# A nanobody against a bacterial restriction endonuclease

The starting design is a nanobody (VHH) that has no reliable predicted position on its target, a bacterial restriction endonuclease or one domain of it. Every structure and binding outcome here is computed rather than measured.

Target sequence: MEHKFQAYLHENYSYVEGSSAKGIDFPELLVDMKVTSIRQPQSSCPFKSARQKIFGLGYSLLVFVYDKTDDEKSHTGQLNIVHTIFVNSERTADFQTTSGIVKIIENEGNKDDLLAFFSERMLPVDEIEANRIADELLKEIPEIGYLTISNALQWRLQYRRVIEKADEVSGIIRVR

Starting nanobody: EVQLVESGGGLVQAGGSLRLSCVASGIIIRNSIIAWYRQPPGNERDWVATIIGSLIEYADSVKGRFTVSRDNAKNTLYLQMNSLEPEDTATYYCWDIRRNIWGQGTLVTVSS

Predicted structure:
């Protein structure tokens, strides 16, 4: 898929003169690109991190959502980009995790309530790190994230919610 | 203070060409995500093109006719508009997406 998407970008998008086309990696922008199907918009999660579920990935996302169609004339599949969504870094946190934390804090919950919540969600965090995170959250409530970071057998970043909420939530912007 | 200033608009005959400029100050344009938008008279703003790092994406209605380029030394983004049609008549804006900062726009009028 990545090879086909890179070929698609080369065939269908222009690049700024003098810029490298090697990988579409925007380190100076702290932006990573993700390519996903409209039918099941997700990608592998590279880390099992409690901090990323709570605070976000540490970088922004540019999500290209395609719908694949077959071209009868050429006997090939065609990738059609149907959405391009920019997700600001603080919106890349997990929706259920951040919503639960915000609810606890807004209902005047304490550190023990947060620690119990982390345990209930089976966040991958030891006692020392859990206490540090809880202390940080009591000082500054997190933004609600809009990814779903599922952890059944393999952790996945799921993009359905950011596609639906583009232009409706601050930091989730429809480019296309 | 961050500022975007468009220029280069004017009156042009159908089939003609114009080059618009977006001069940035207070930011480094190479490190920004900038879009060109246009607003036809009496209508909502329409997306034209976006530059993200080295990647440029165009609206279907302008592909092959419009070209975005960037001069990092002048901190300027350009929109080269060729084969202009009356429906390209609009005020053209550049927009810094992350900072939500718009320029004041430059008017392009394409006569038939």
């Amino acid at each position: 898929m990545e090879h086909k998407f890179q070929a698609y970008l080369h065939e269908n998008y222009s690049y700024v003169e003098g810029s490298s086309a090697k990988g579409i990696d925007f380190p100076e922008l702290l932006v990573d690109m993700k390519v996903t199907s409209i039918r099941q918009p997700q990608s592998s999660c590279p880390f099992k991190s409690a901090r990323q579920k709570i605070f976000g990935l540490g970088y922004s996302l540019l999500v290209f959502v395609y719908d694949k169609t077959d071209d009868e004339k050429s006997h090939t599949g065609q990738l059609n980009i149907v959405h391009t969504i920019f997700v600001n870094s603080e919106r890349t946190a997990d929706f259920q995790t951040t919503s639960g934390i915000v609810k606890i804090i807004e209902n005047e919950g304490n550190k023990d309530d947060l620690l119990a919540f982390f345990s209930e969600r089976m966040l991958p965090v030891d006692e020392i790190e859990a206490n540090r995170i809880a202390d940080e959250l009591l000082k500054e409530i997190p933004e609600i994230g809009y990814l779903t970071i599922s952890n059944a057998l393999q952790w996945r970043l799921q993009y359905r919610r950011v596609i639906e909420k583009a232009d409706e939530v601050s930091g989730i912007i429809r480019v296309r | 203070e961050v500022q975007l200033v468009e220029s280069g608009g004017g009156l042009v005959q159908a089939g003609g060409s114009l080059r618009l400029s977006c001069v940035a100050s207070g930011i480094i344009i190479r490190n920004s995500i900038i879009a060109w938008y246009r607003q036809p008279p009496g209508n909502e703003r329409d997306w034209v093109a976006t530059i993200i790092g080295s990647l440029i994406e165009y609206a279907d209605s302008v592909k092959g006719r419009f070209t975005v380029s960037r001069d990092n030394a002048k901190n300027t983004l350009y929109l080269q508009m060729n084969s202009l049609e009356p429906e390209d008549t609009a005020t053209y804006y550049c927009w810094d997406i992350r900072r939500n900062i718009w320029g004041q726009g430059t008017l392009v009028t394409v006569s038939s």

Numbering runs sequentially along each chain, without an antibody scheme. Target residues are labelled as such, and all others belong to the binder. Each variant is built on and compared with the baseline, the best design so far.

## The three binding loops

How does N100E, in CDR3, affect recognition of the target?

Result: Predicted recognition improves, and this becomes the baseline. The binder now has a defined pose, with E100 hydrogen bonding to target S170 and the backbone of target G171 and resting against target I173. Glutamate's extra reach and charged tip may help it engage this loop.

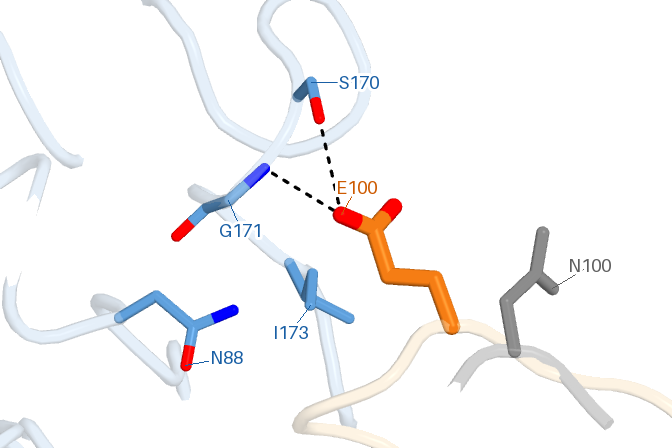
N100E beside target S170, G171 and I173, with the old side chain gray, the new one orange and target residues blue. Only one of the repeated predictions is pictured each time, with dashes for its possible hydrogen bonds; the discussion ignores those that don't recur across predictions.

True or false: N31L+I56E, in CDR1 and CDR2, favors binding.

Result: True in the prediction, so both carry forward. Position 31 still only grazes the target. Position 56 loses its packing on target S14 and V16, and both it and S54 lose backbone bonds to that loop. However, R30 gains a salt bridge to target E28, which may offset those losses. Neither mutation can be credited alone.

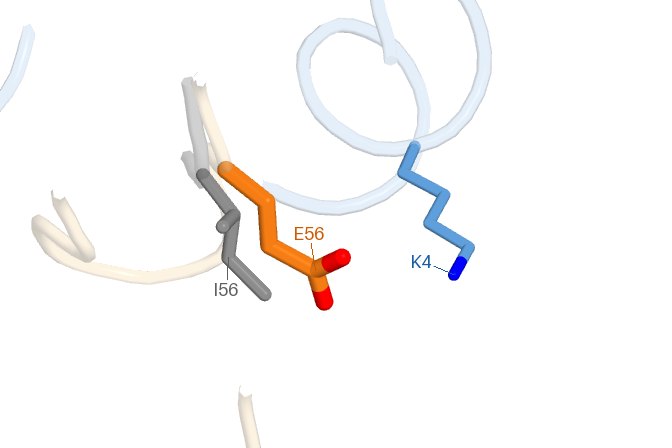
I56E, shown with target K4.

Does T50W+L55M+E56I+R98K, in CDR2 and CDR3, weaken or strengthen the association?

Result: Neither, as modelled, and the baseline stays. W50 packs against target Y13, L62 and V175, M55 adds target Y13 and Y15, and I56 recovers its earlier contacts. K98 trades a hydrogen bond to target L29's backbone for one to target N88. Y37 loses its bond to target V175 and I52 leaves target L62, so gains and losses may cancel.

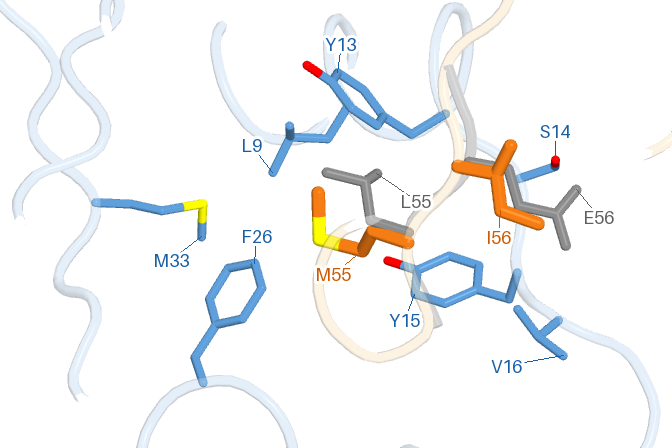
L55M and E56I near target Y13, S14, Y15, V16 and F26.

## CDR3 and CDR1

Make a call on R98Q in CDR3: keep, cut or indifferent?

Result: Cut; predicted binding worsens. Glutamine still lies against target F86 but lacks arginine's hydrogen bond to the backbone of target L29. In this pose, nothing appears to replace that bond.

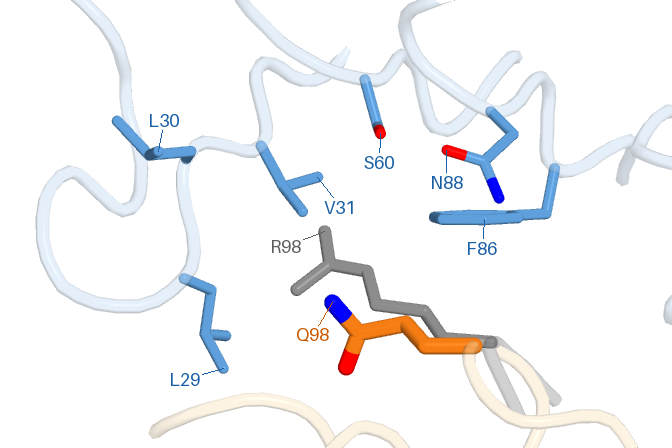
R98Q near target L29, F86 and N88.

Imagine the baseline with only I97L, in CDR3. How would its affinity compare?

Result: Predicted affinity is much lower. Leucine keeps target F86 and I173 but loses target V175, as does Y37, while I52 leaves target L29. K63 also approaches the like-charged target R176. Moving the side chain's branch point may unsettle this particular pose.

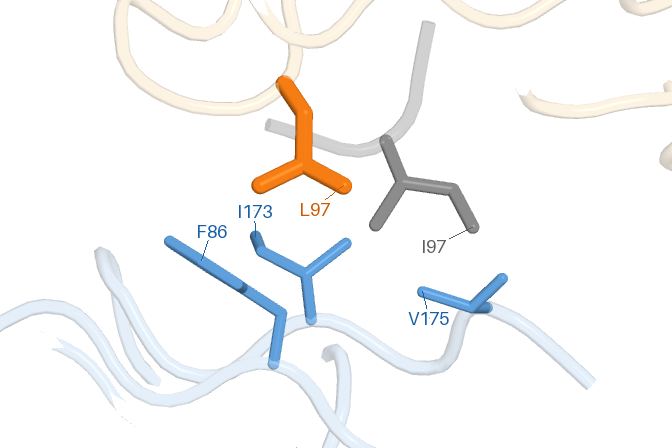
I97L against target F86, I173 and V175.

Quick check on S32N in CDR1: gain, loss or wash?

Result: A large predicted loss. Both side chains merely brush target L29. Elsewhere, I52 leaves that leucine and L31 settles against target E28, but these small changes do not explain such a drop.

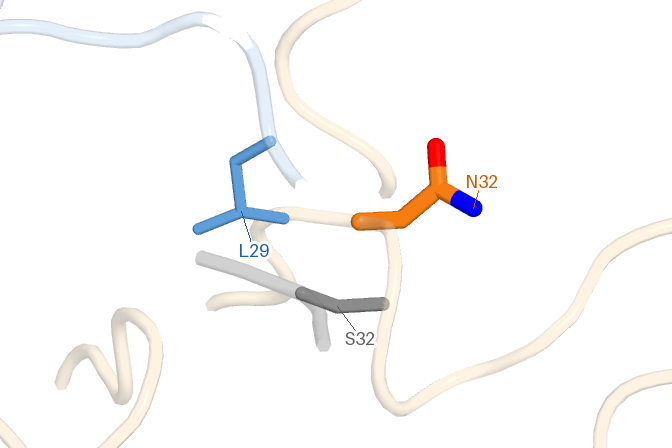
S32N beside target L29.

## CDR2 and its neighbours

What does I52L+S54F+R98I+E100I, in CDR2 and CDR3, do to recognition?

Result: Predicted recognition suffers badly, and no reliable pose remains. The set reshapes I52, which sat among hydrophobic target F26, L29, V31 and L62. It also adds bulk at 54 and strips hydrogen-bonding side chains from 98 and 100. Any of these could be responsible.

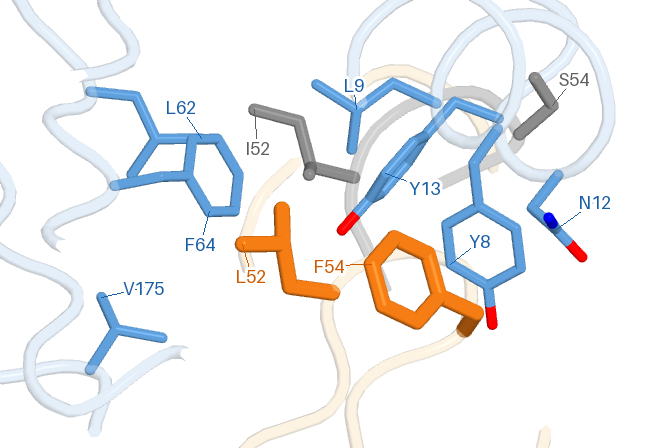
I52L and S54F near target Y8, L9, Y13 and L62.

True or false: S54P, in CDR2, favors binding.

Result: False; it is predicted to disfavor binding. Serine only skimmed target Y8, whereas proline packs against target F26. Proline's rigid ring and missing backbone NH may cost the loop more than that contact provides.

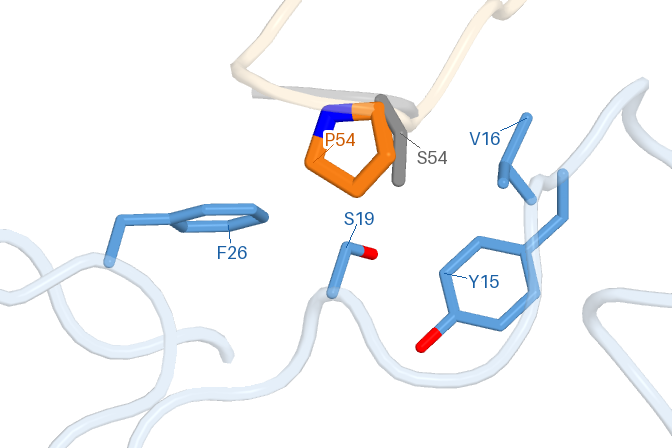
S54P near target Y15, V16, S19 and F26.

Does L31K+G53F, in CDR1 and CDR2, weaken or strengthen the association?

Result: It greatly weakens the modelled association. K31 lies against target E28, and F53 covers target F26, E28 and L29, where glycine made little contact. Meanwhile I52 loses target L29. The ring may crowd its neighbour, though the two mutations are not separated.

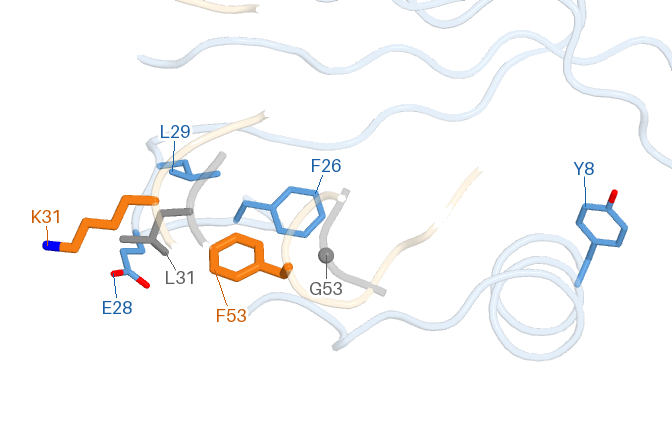
G53F and L31K beside target F26, E28 and L29.

## Around CDR1 and CDR3

Keep, cut or indifferent on I97Y in CDR3?

Result: Cut; predicted binding is far worse. Isoleucine fitted among target F86, I173 and V175, but with tyrosine the binder has no dependable placement. This hydrophobic patch probably cannot accommodate a large ring with a polar tip.

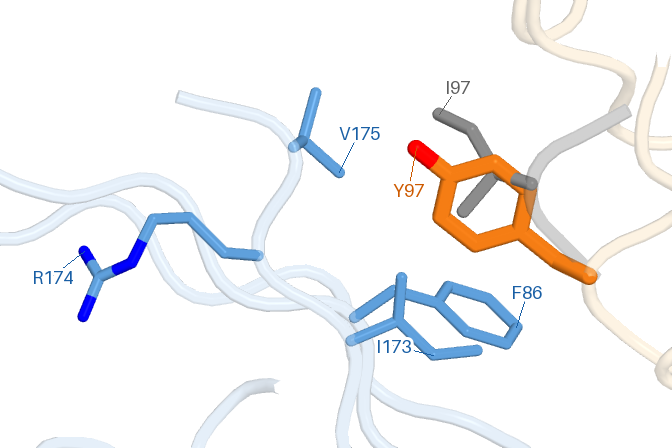
I97Y near target F86, I173 and V175.

Suppose only R30H, in CDR1, is introduced. How does affinity compare?

Result: Predicted affinity is roughly unchanged, so R30 stays. Histidine gives up the salt bridge to target E28 and only grazes target L29. The bridge therefore seems to contribute little, and is unlikely to explain the N31L+I56E gain by itself.

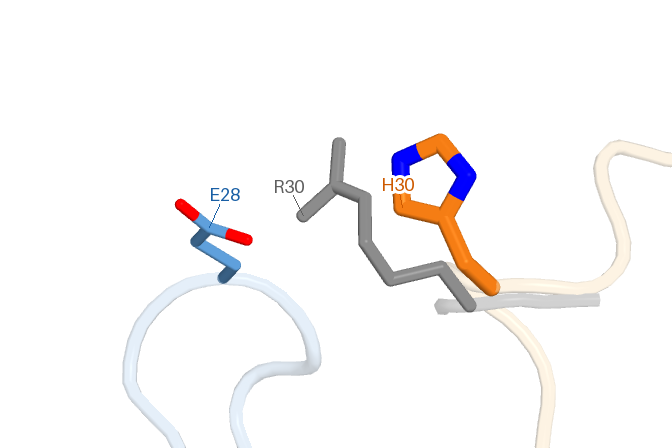
R30H beside target E28.

Is I33R, in CDR1, a gain, a loss or a wash?

Result: A large predicted loss, leaving no settled pose. I33 packed against target F86. A long, charged arginine is probably a poor substitute for that compact hydrophobic contact.

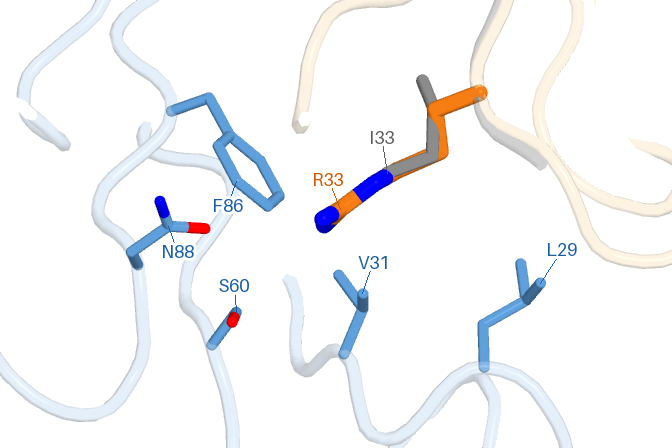
I33R near target L29, V31 and F86.

How does L31N+E57K+I97L+R98Q, spanning all three loops, affect recognition?

Result: Predicted recognition improves, and all four enter the baseline. The pose shifts, with N31 against target E28. K57 packs on target Y13, replacing E57's contact with target F64 and salt bridge to target R176. L97 now reaches target F86, I173 and V175, and Q98's backbone bonds to target N88. S54 and E56 form backbone bonds to target V16 and S14, respectively.

I97L and R98Q each hurt alone, so the new pose may be what accommodates them. No single mutation can take the credit.

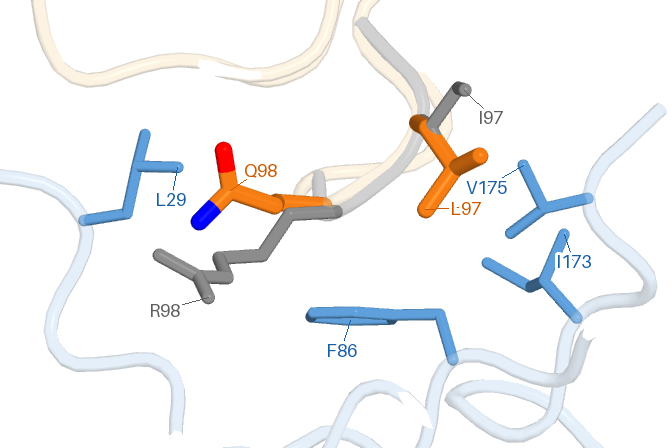
R98Q and I97L near target L29, F86, I173 and V175.

## The CDR2 edge and the wider interface

True or false: S54D, in CDR2, favors binding.

Result: False; predicted binding is about the same, and S54 stays. Aspartate keeps the backbone bond to target V16 and adds packing on target V16 and S19, while I51 loses target V16. The exchange appears to be even.

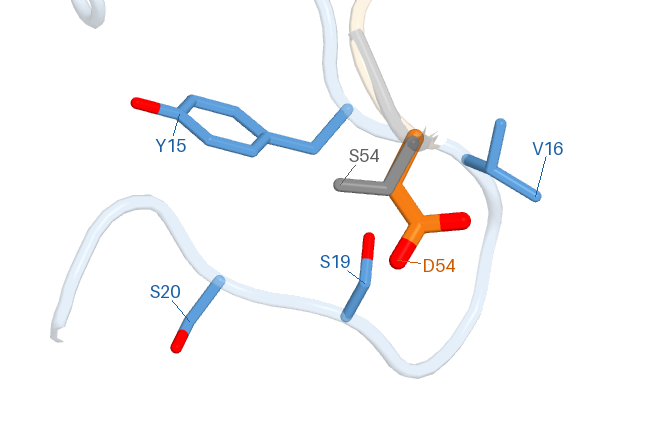
S54D beside target V16 and S19.

Does S32P+S54R, in CDR1 and CDR2, weaken or strengthen the association?

Result: It weakens the predicted association. P32, like serine, just brushes target L29. R54 keeps the backbone bond and reaches target S19, but I51 and E56 both lose packing on target V16. That loss or proline's stiffness could be the cause.

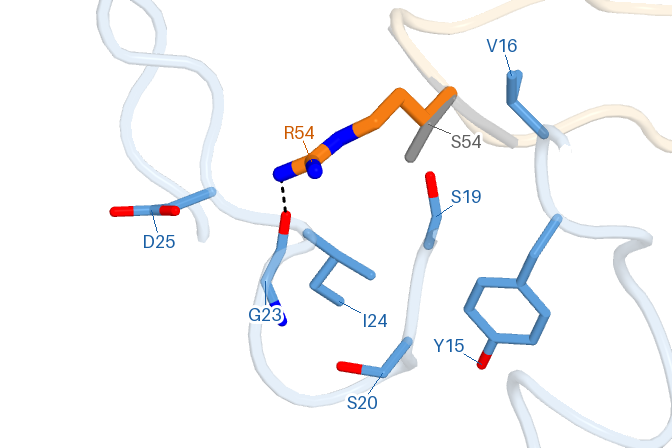
S54R near target V16, S19 and G23.

What is the call on S32D+T50V+I52L+S54G, in CDR1 and CDR2: keep, cut or indifferent?

Result: Cut; predicted binding falls sharply, with no credible pose. S32 and T50 had only slight contacts, I52 packed on target F26 and L62, and S54 bonded to target V16. A new charge at 32, altered packing at 52 or flexibility at 54 could each contribute.

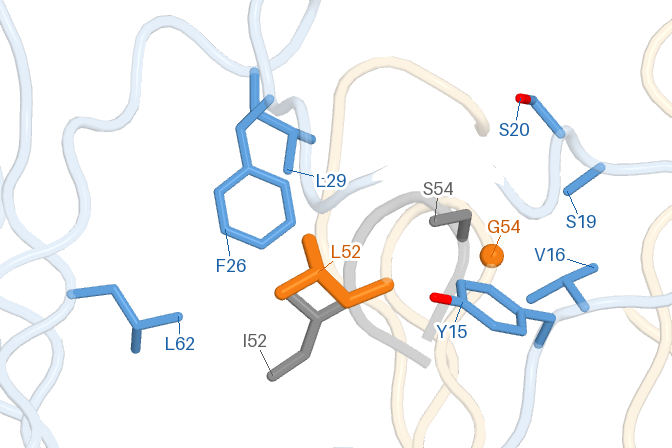
I52L and S54G near target V16, F26 and L62.

Picture the baseline with only E56I, in CDR2. How would its affinity compare?

Result: Predicted affinity is higher, and I56 joins the baseline. Isoleucine keeps the backbone bond to target S14 and the packing on target V16, but drops glutamate's other contacts, including a hydrogen bond to target V16's backbone. A branched, nonpolar side chain may suit the neighbouring valine better in this pose.

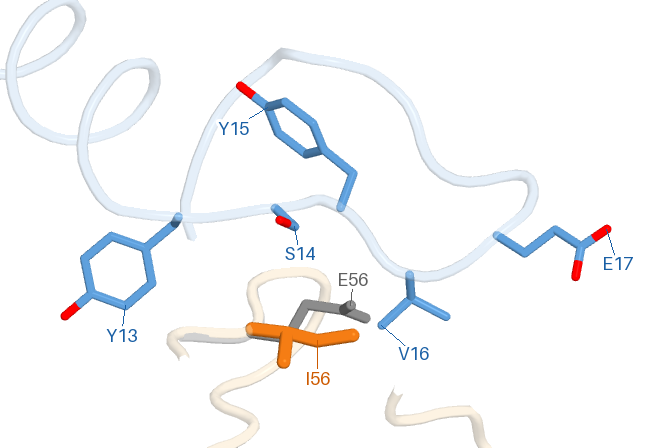
E56I beside target S14, Y15 and V16.

Quick check on R30G+L97V, in CDR1 and CDR3: gain, loss or wash?

Result: A predicted wash, so the baseline stays. G30 loses the salt bridge to target E28. The smaller V97 keeps target F86 and I173 but misses target V175. Neither lost contact appears essential here.

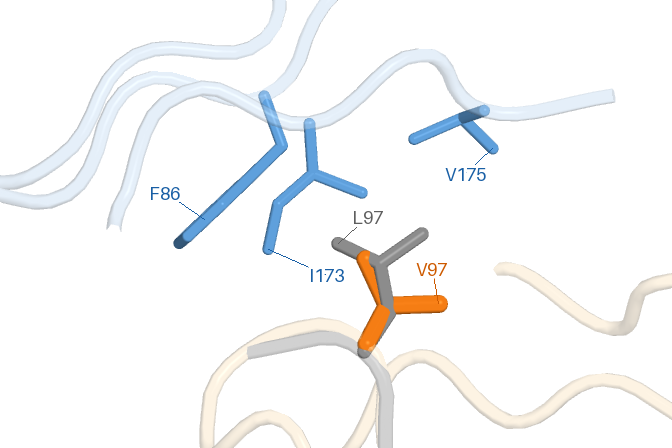
L97V against target F86, I173 and V175.

## The resulting design

The best design carries E57K+I97L+R98Q+N100E, with positions 31 and 56 back at their starting residues. It has a confidently modelled interface and is predicted to bind far better than the start.

Final sequence: EVQLVESGGGLVQAGGSLRLSCVASGIIIRNSIIAWYRQPPGNERDWVATIIGSLIKYADSVKGRFTVSRDNAKNTLYLQMNSLEPEDTATYYCWDLQREIWGQGTLVTVSS

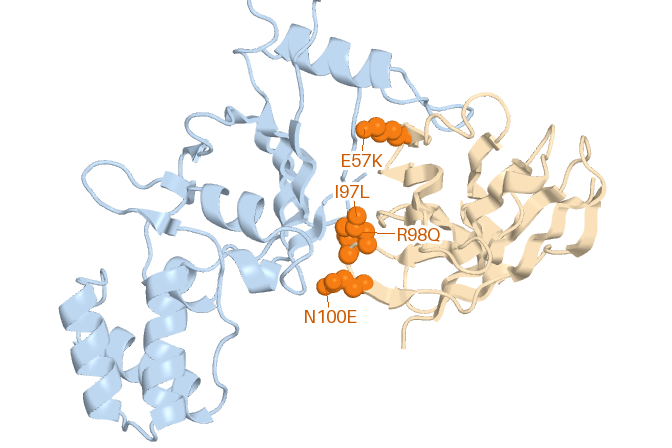
The whole final complex, with the target pale blue, the binder pale orange and side chains that differ from the start as orange spheres.

## What this target wants from a binder

The predictions favor compact hydrophobic side chains on the patch formed by target F86, I173 and V175. I33 and an aliphatic residue at 97 provide them, supported by W95. Beside them, E100 supplies hydrogen bonds to target S170 and G171. The preferred residues at 97 and 98 depend on the rest of the design.

In CDR2, the models favor backbone pairing of positions 54 and 56 with target V16 and S14, with serine or aspartate at 54 and isoleucine at 56. I52 covers target F26, while L55 and K57 lie against target Y13. R30's salt bridge appears optional.

The predictions argue against arginine at 33, tyrosine at 97, proline at 54 and asparagine at 32. Replacing I52 or G53 also looks risky, although those changes appear only in combinations. Extra contacts alone do not reliably improve predicted binding.